# Tuning an antibody against YcfA

The target is the predicted RNA-binding protein YcfA, of the HicA-like mRNA interferase family.

Target sequence: MCIIDMKAREVKKMLEDAGFRLARIHGSHWIYEKKGFPPIPVPDHGGKDLKPGTLNRILKMAGLK

Starting antibody Fv, numbered sequentially along each chain: VH: EVQLVQSGAEVKKPGASVKVSCKASGYTFLDHLIHWVRQAPGQGLEWIGGIYPERDLKIYRRKFQGRVTMTADTSTSTVYMELSSLRSEDTAVYYCARDYDGSFDYWGQGTLVTVSS VL: DVQVTQSPSSLSASVGDRVTITCRSSQSLEDWLGEEYLSWYLHKPGKAPQLLIYEVSDRASGVPDRFSGSGSGTDFTLTISSLQPEDFATYYCMQKTYEPYTFGQGTKVEIK

A model of the two together, with the target as the first chain:
Amino acid sequence: MCIIDMKAREVKKMLEDAGFRLARIHGSHWIYEKKGFPPIPVPDHGGKDLKPGTLNRILKMAGLK
Amino acid sequence: EVQLVQSGAEVKKPGASVKVSCKASGYTFLDHLIHWVRQAPGQGLEWIGGIYPERDLKIYRRKFQGRVTMTADTSTSTVYMELSSLRSEDTAVYYCARDYDGSFDYWGQGTLVTVSS
Amino acid sequence: DVQVTQSPSSLSASVGDRVTITCRSSQSLEDWLGEEYLSWYLHKPGKAPQLLIYEVSDRASGVPDRFSGSGSGTDFTLTISSLQPEDFATYYCMQKTYEPYTFGQGTKVEIK
Repeated sequence: MCIIDMKAREVKKMLEDAGFRLARIHGSHWIYEKKGFPPIPVPDHGGKDLKPGTLNRILKMAGLK
Repeated sequence: EVQLVQSGAEVKKPGASVKVSCKASGYTFLDHLIHWVRQAPGQGLEWIGGIYPERDLKIYRRKFQGRVTMTADTSTSTVYMELSSLRSEDTAVYYCARDYDGSFDYWGQGTLVTVSS
Repeated sequence: DVQVTQSPSSLSASVGDRVTITCRSSQSLEDWLGEEYLSWYLHKPGKAPQLLIYEVSDRASGVPDRFSGSGSGTDFTLTISSLQPEDFATYYCMQKTYEPYTFGQGTKVEIK
């Protein structure tokens, strides 16, 4: 399945469904954490698609790619 | 329709505390941070801090750290801001505002807090 | 702290005028993910502030198209293409890229 376009809000839900929890907010970044994974920053603009490079990095850090 | 309705004006003496409420409606309360912003007479807008009700997660501007406490009551969709050790320079209109898309898209009507000796 | 400074601090204008307000930040507002969190607000005495522009150039819902935002890095502009009677107010920019979130000092737009 190819995930080409995702909004920040959708990515946050995907991370939560995968067991990540919002641990802190730093600037306008929402920092998600899960034991055994690096902290994952998600940009604070839930109404717009994430840039492809940002989305790819988040998915990779979460072990979903 | 999104609404943020704040509690009424307060008059306090220096050294006291004030607790202002902000009741949210018209959206999913747990999905958004609520921030507090104040405006002292003749001054601009100043961010105080914010709270994410879903996790009771808080961020405070450093100058208010130790004097401000923000809480949320999910059963009533209400956020509170308590500011302690009040000084005359804390006299201001206090606003709550909803965080959306990196901005504050809806604001409460404001609560005047007057600190006088 | 990241400071944002508005120019001018006040101006006088007539209905129908084009108004330009600038906001300059003390450092680039583009974060390491390429996001810029600069917004503009309209504020009238006795009323709550109203969001006009978010993420530099996006109009908030219900905001007339005479309002536009532009800029990048450290320099940002709010333009009102044809000033209307309801537009006489104080305007604030705010940056939310870096904590603490900071507002400009305001620009008061007055009737000439």

All structures and binding effects here are predicted from computer models, not measured.

## Heavy CDR3 and the surrounding loops

Round 1. Should heavy Y100L with light Y37L bind worse than the starting design, our first baseline?

Result: Yes, it is predicted to bind worse, and is dropped. Light Tyr37 rests against target Ser28, while heavy Tyr100 only grazes target Gly47. The variant cannot be placed reliably, so contacts do not reveal which leucine is responsible.

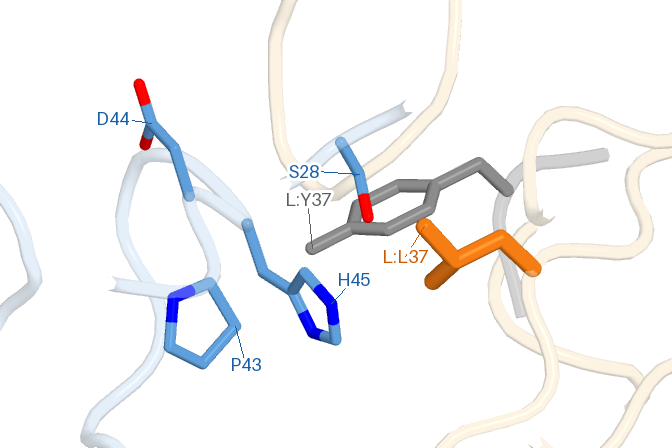
Light Y37L, with the old side chain gray, the new one orange, and target Ser28, Pro43, Asp44 and His45 blue. Each close-up shows one of several predicted models, with close polar atoms joined by dashes; only those that persist from model to model count as bonds in the text.

Round 2. Would heavy D101G with light Y37A and E99D hurt the antibody's grip?

Result: No, predicted binding holds about steady, and the baseline stays. Heavy Gly101 loses a hydrogen bond to target Gly46, and light Ala37 scarcely reaches target Ser28. Light Asp99 keeps the bond to the target Gly27 backbone and now leans on target His26, perhaps compensating.

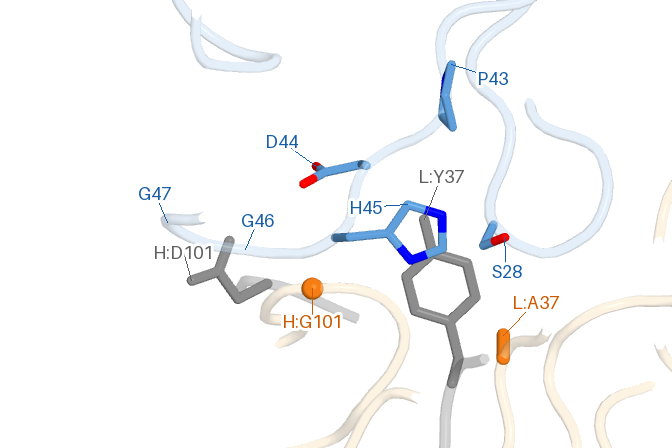
Heavy D101G and light Y37A near target Ser28, Asp44, His45 and Gly46.

Round 3. How does heavy D101N fare against the baseline?

Result: About equally in the prediction, so it is not adopted. Asparagine preserves the hydrogen bond to the target Gly46 backbone but stops packing against target His45. The heavy Gly102 backbone gains a bond to target Asp44. Simply removing the negative charge seems insufficient.

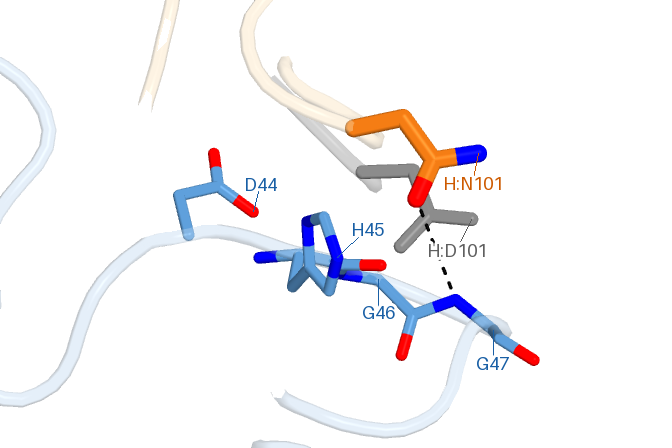
Heavy D101N beside target Asp44 through Gly47.

Round 4. Would heavy G102R make a stronger or weaker candidate?

Result: Weaker, the prediction suggests, so glycine stays. Heavy Gly102 just brushes target Asp44. Arginine might seem a natural partner for that acid, but no dependable pose emerges, possibly because space is tight.

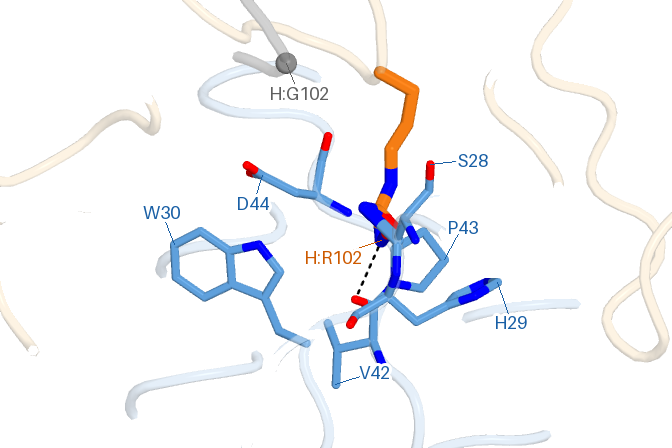
Heavy G102R among target Ser28, Trp30 and Asp44.

Round 5. Should we expect poorer binding from heavy R55P, L57V and G102A together?

Result: Yes, predicted binding is worse, and none is kept. Heavy Arg55 and Leu57 both lie against target Leu22, with the leucine also covering target Ile25. Shorter side chains might loosen this hydrophobic patch, but the variant's placement is too uncertain to tell.

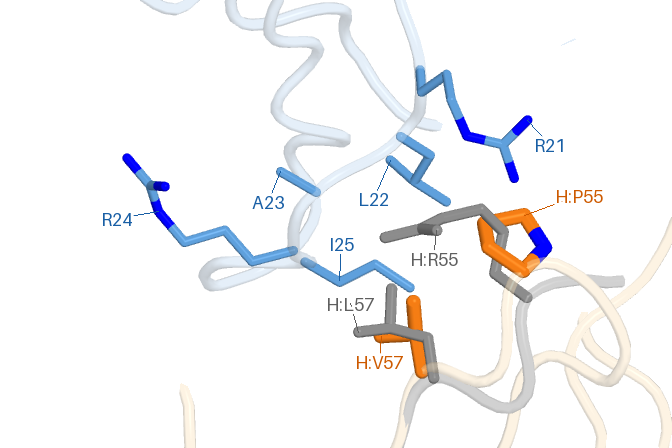
Heavy L57V and R55P, overlaid on the earlier design's pose, near target Leu22, Arg24 and Ile25.

Round 6. Would heavy D101S weaken the hold on the target?

Result: No, it improves predicted binding and becomes the baseline. Serine retains the hydrogen bond to the target Gly46 backbone, and the backbones of heavy Ser101 and Gly102 both bond to target Asp44. Asparagine gained only the latter link, so the smaller serine may let the loop settle more favorably.

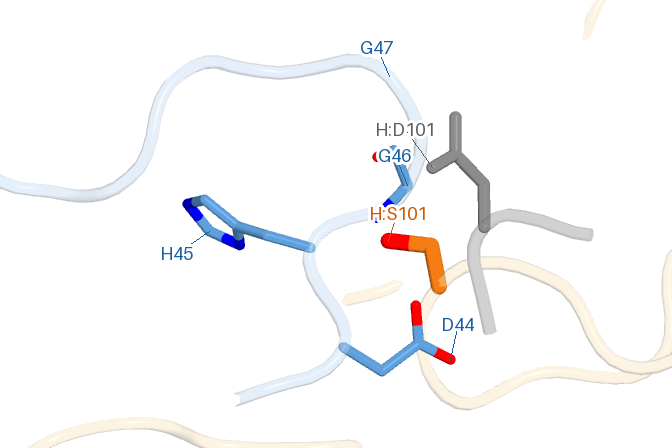
Heavy D101S beside target Asp44 through Gly47.

Round 7. How does heavy L33A with light Y37K and K96I compare with the baseline?

Result: It fares far worse in the prediction and is discarded. In the baseline, heavy Leu33 touches target Ile25, light Tyr37 hydrogen-bonds to the target Asp44 backbone, and light Lys96 bonds to target Ser28. Disturbing these together may remove too much support, though no trustworthy pose confirms it.

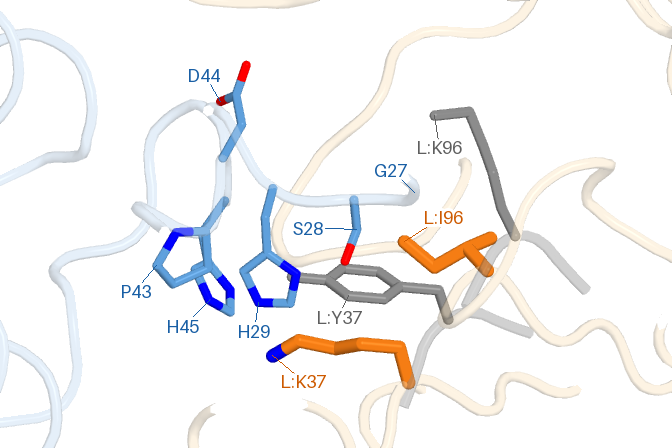
Light Y37K and K96I near target Gly27, Ser28, Asp44 and His45.

Round 8. Is heavy G102E with light D58G a stronger or weaker prospect?

Result: Much weaker, as computed, so the baseline stands. Light Gly58 cannot supply aspartate's salt bridge to target Lys48, and heavy Glu102 puts an acid where the glycine backbone bonds to target Asp44. Either could hurt, and the variant has no clear binding position.

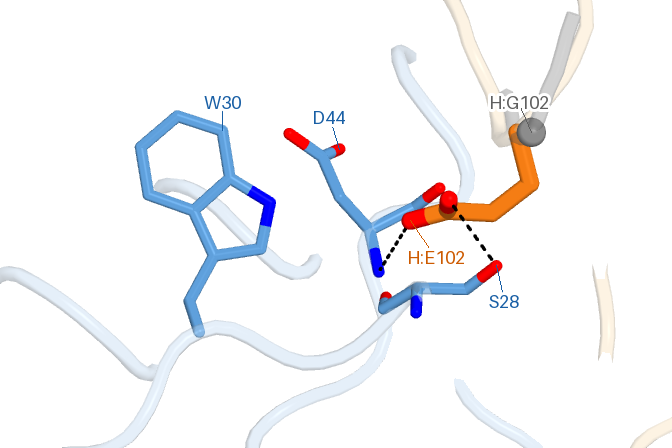
Heavy G102E near target Ser28, Trp30 and Asp44.

## Light CDR1 and CDR3

Round 9. Should light L33H with light Y101L bind worse than the baseline?

Result: No, it is predicted to bind about the same, and is not carried forward. Light Leu33 sits against target His29, Pro41 and Arg57; histidine instead meets target Pro43 and Thr54 and hydrogen-bonds to the target Pro41 backbone. Light Leu101 loses tyrosine's bond to target Gly27, so gains and losses may cancel.

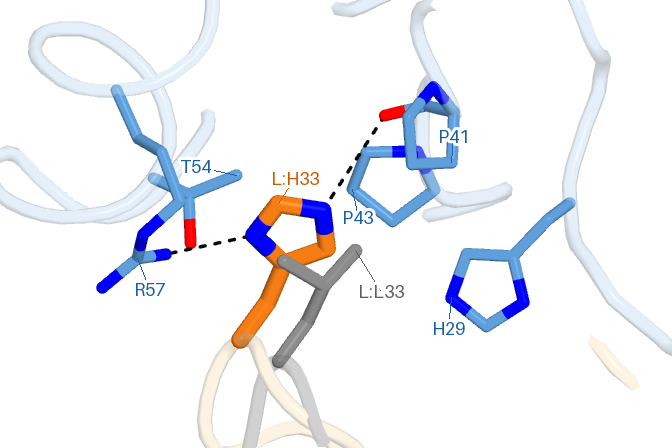
Light L33H among target His29, Pro41, Pro43, Thr54 and Arg57.

Round 10. Would light D31Q loosen the antibody's grip?

Result: Yes, modelled binding weakens, so aspartate stays. Light Asp31 hydrogen-bonds to target His29, whereas the longer, neutral glutamine merely rests against it. Nearby light Leu33 also loses its packing, suggesting that the short acid helps position this loop.

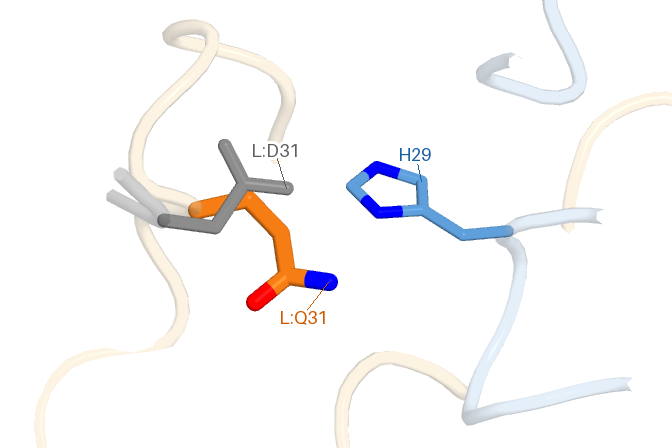
Light D31Q beside target His29.

## Heavy CDR2 and CDR3

Round 11. How do heavy Y52W and L57N fare together?

Result: Far worse, by prediction, and both are dropped. Heavy Tyr52 and Leu57 normally cover target Leu22. A bulkier ring and a polar amide may suit that greasy surface poorly, but the variant yields no convincing pose to check.

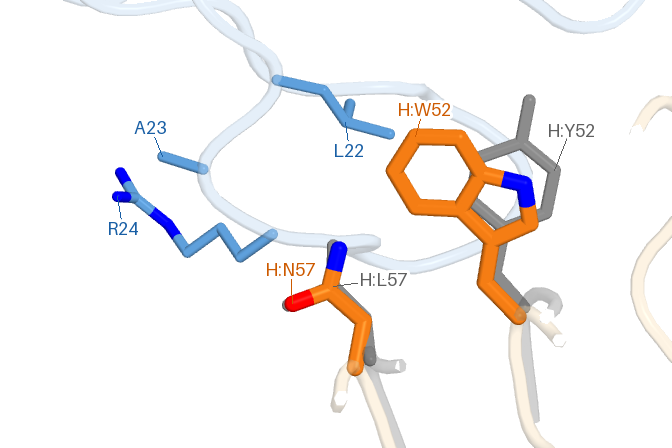
Heavy Y52W and L57N, overlaid on the earlier design's pose, near target Leu22, Ala23 and Arg24.

Round 12. Would heavy S101K be a stronger or weaker candidate?

Result: Much weaker in predicted binding, so serine remains. Heavy Ser101 hydrogen-bonds to target Asp44 and Gly46, while the lysine variant cannot be positioned with confidence. With shorter residues all doing better here, lysine's length or positive charge is a plausible obstacle.

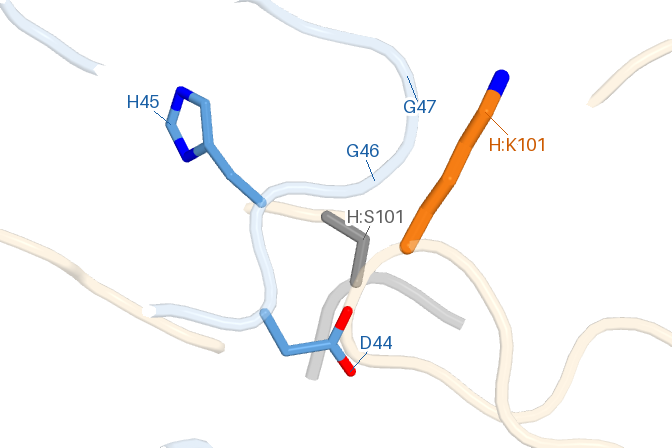
Heavy S101K beside target Asp44 through Gly47.

## Light CDR1 together with the heavy loops

Round 13. Should heavy K58T with light L33Y bind less well than the baseline?

Result: No, it is expected to bind better, and both mutations join the baseline. Light Tyr33 keeps leucine's contacts, extends to target Pro43 and Thr54, and hydrogen-bonds to the target Pro41 backbone. Aromatic rings often pack well against proline. Heavy position 58 has no lasting target contact before or after, making tyrosine the likelier contributor, although it is not tested alone.

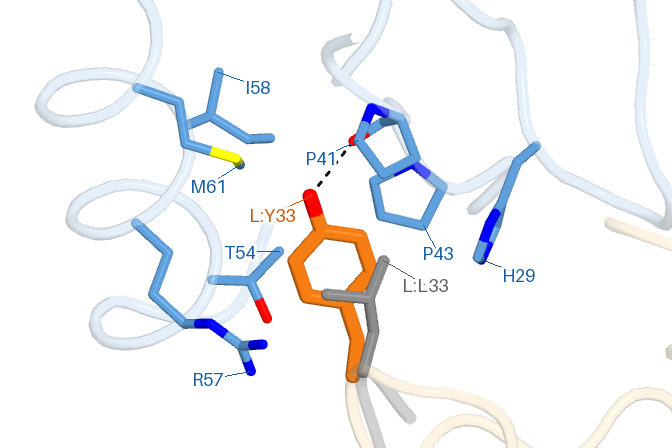
Light L33Y among target His29, Pro41, Pro43, Thr54 and Arg57.

Round 14. Would heavy G102S with light W32I and E35D hurt binding?

Result: No, predicted binding improves, making this the baseline. Heavy Ser102 hydrogen-bonds to target Ser28 and the target Asp44 backbone, although heavy Ser101 and light Tyr37 lose their bonds to that aspartate. Light Ile32 trades tryptophan's packing against target Pro41, Arg57 and Met61 for contact with target His29. Light Asp35 preserves the bond to target His45 and the salt bridge to target Lys51, and now nestles against that histidine. The credit cannot be divided among these mutations.

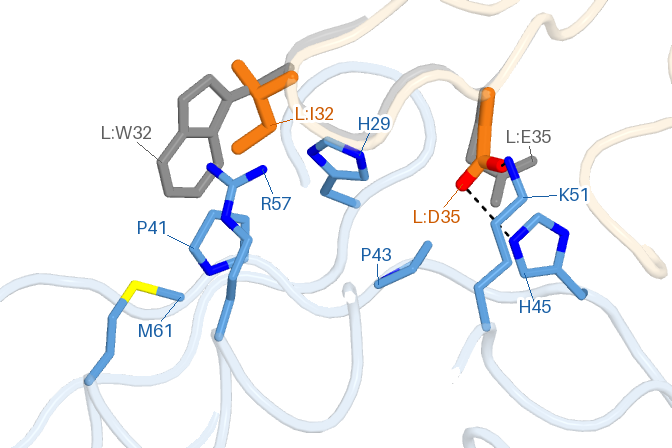
Light W32I and E35D near target His29, His45, Lys51 and Arg57.

Round 15. How does heavy Y52W with light Y33L compare with the baseline?

Result: It is predicted to fare far worse and is rejected. Light Leu33 keeps contact with target His29 and Pro43 but loses target Pro41, Thr54 and Arg57, and light Ile32 loses contacts too. Heavy Trp52 meets target Leu22 and Trp30 as tyrosine does. The contacts point toward the light mutation, yet both variants containing heavy Trp52 do very poorly, so it remains suspect.

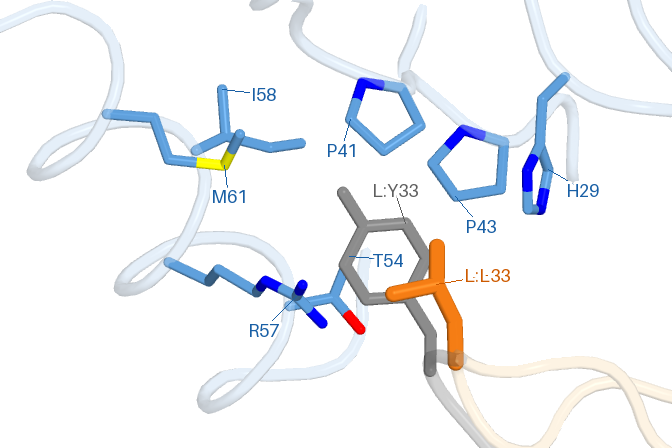
Light Y33L among target His29, Pro41, Pro43, Thr54 and Arg57.

## The whole interface

The best design comes from round 14 and carries heavy K58T, D101S and G102S with light W32I, L33Y and E35D. It is predicted to bind far better than the start, with moderate confidence in its modelled interface.

Final sequence: VH: EVQLVQSGAEVKKPGASVKVSCKASGYTFLDHLIHWVRQAPGQGLEWIGGIYPERDLTIYRRKFQGRVTMTADTSTSTVYMELSSLRSEDTAVYYCARDYSSSFDYWGQGTLVTVSS VL: DVQVTQSPSSLSASVGDRVTITCRSSQSLEDIYGDEYLSWYLHKPGKAPQLLIYEVSDRASGVPDRFSGSGSGTDFTLTISSLQPEDFATYYCMQKTYEPYTFGQGTKVEIK

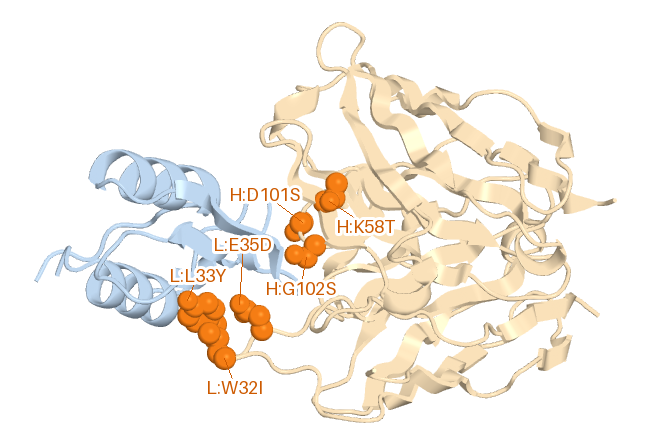
The final complex, with the target pale blue, the antibody pale orange, and side chains that differ from the start as orange spheres.

What does YcfA want from a binder? The predictions favor small polar residues at heavy positions 101 and 102, where serines hydrogen-bond to target Ser28 and the backbone of target Asp44 and His45. They also favor tyrosine at light 33, against target Pro41 and Pro43, and a short acid at light 31 for target His29.

The favored design retains acids at light 35, 55 and 58, facing target Lys51 and Lys48. Heavy Leu33, Tyr52 and Leu57 provide hydrophobic cover for target Leu22, Ile25 and Trp30.

The predictions discourage long, charged side chains at heavy 101 or 102, and glutamine at light 31. More tentatively, because those mutations come only in combinations, they discourage shrinking or reshaping the heavy chain's hydrophobic patch and removing the acid at light 58.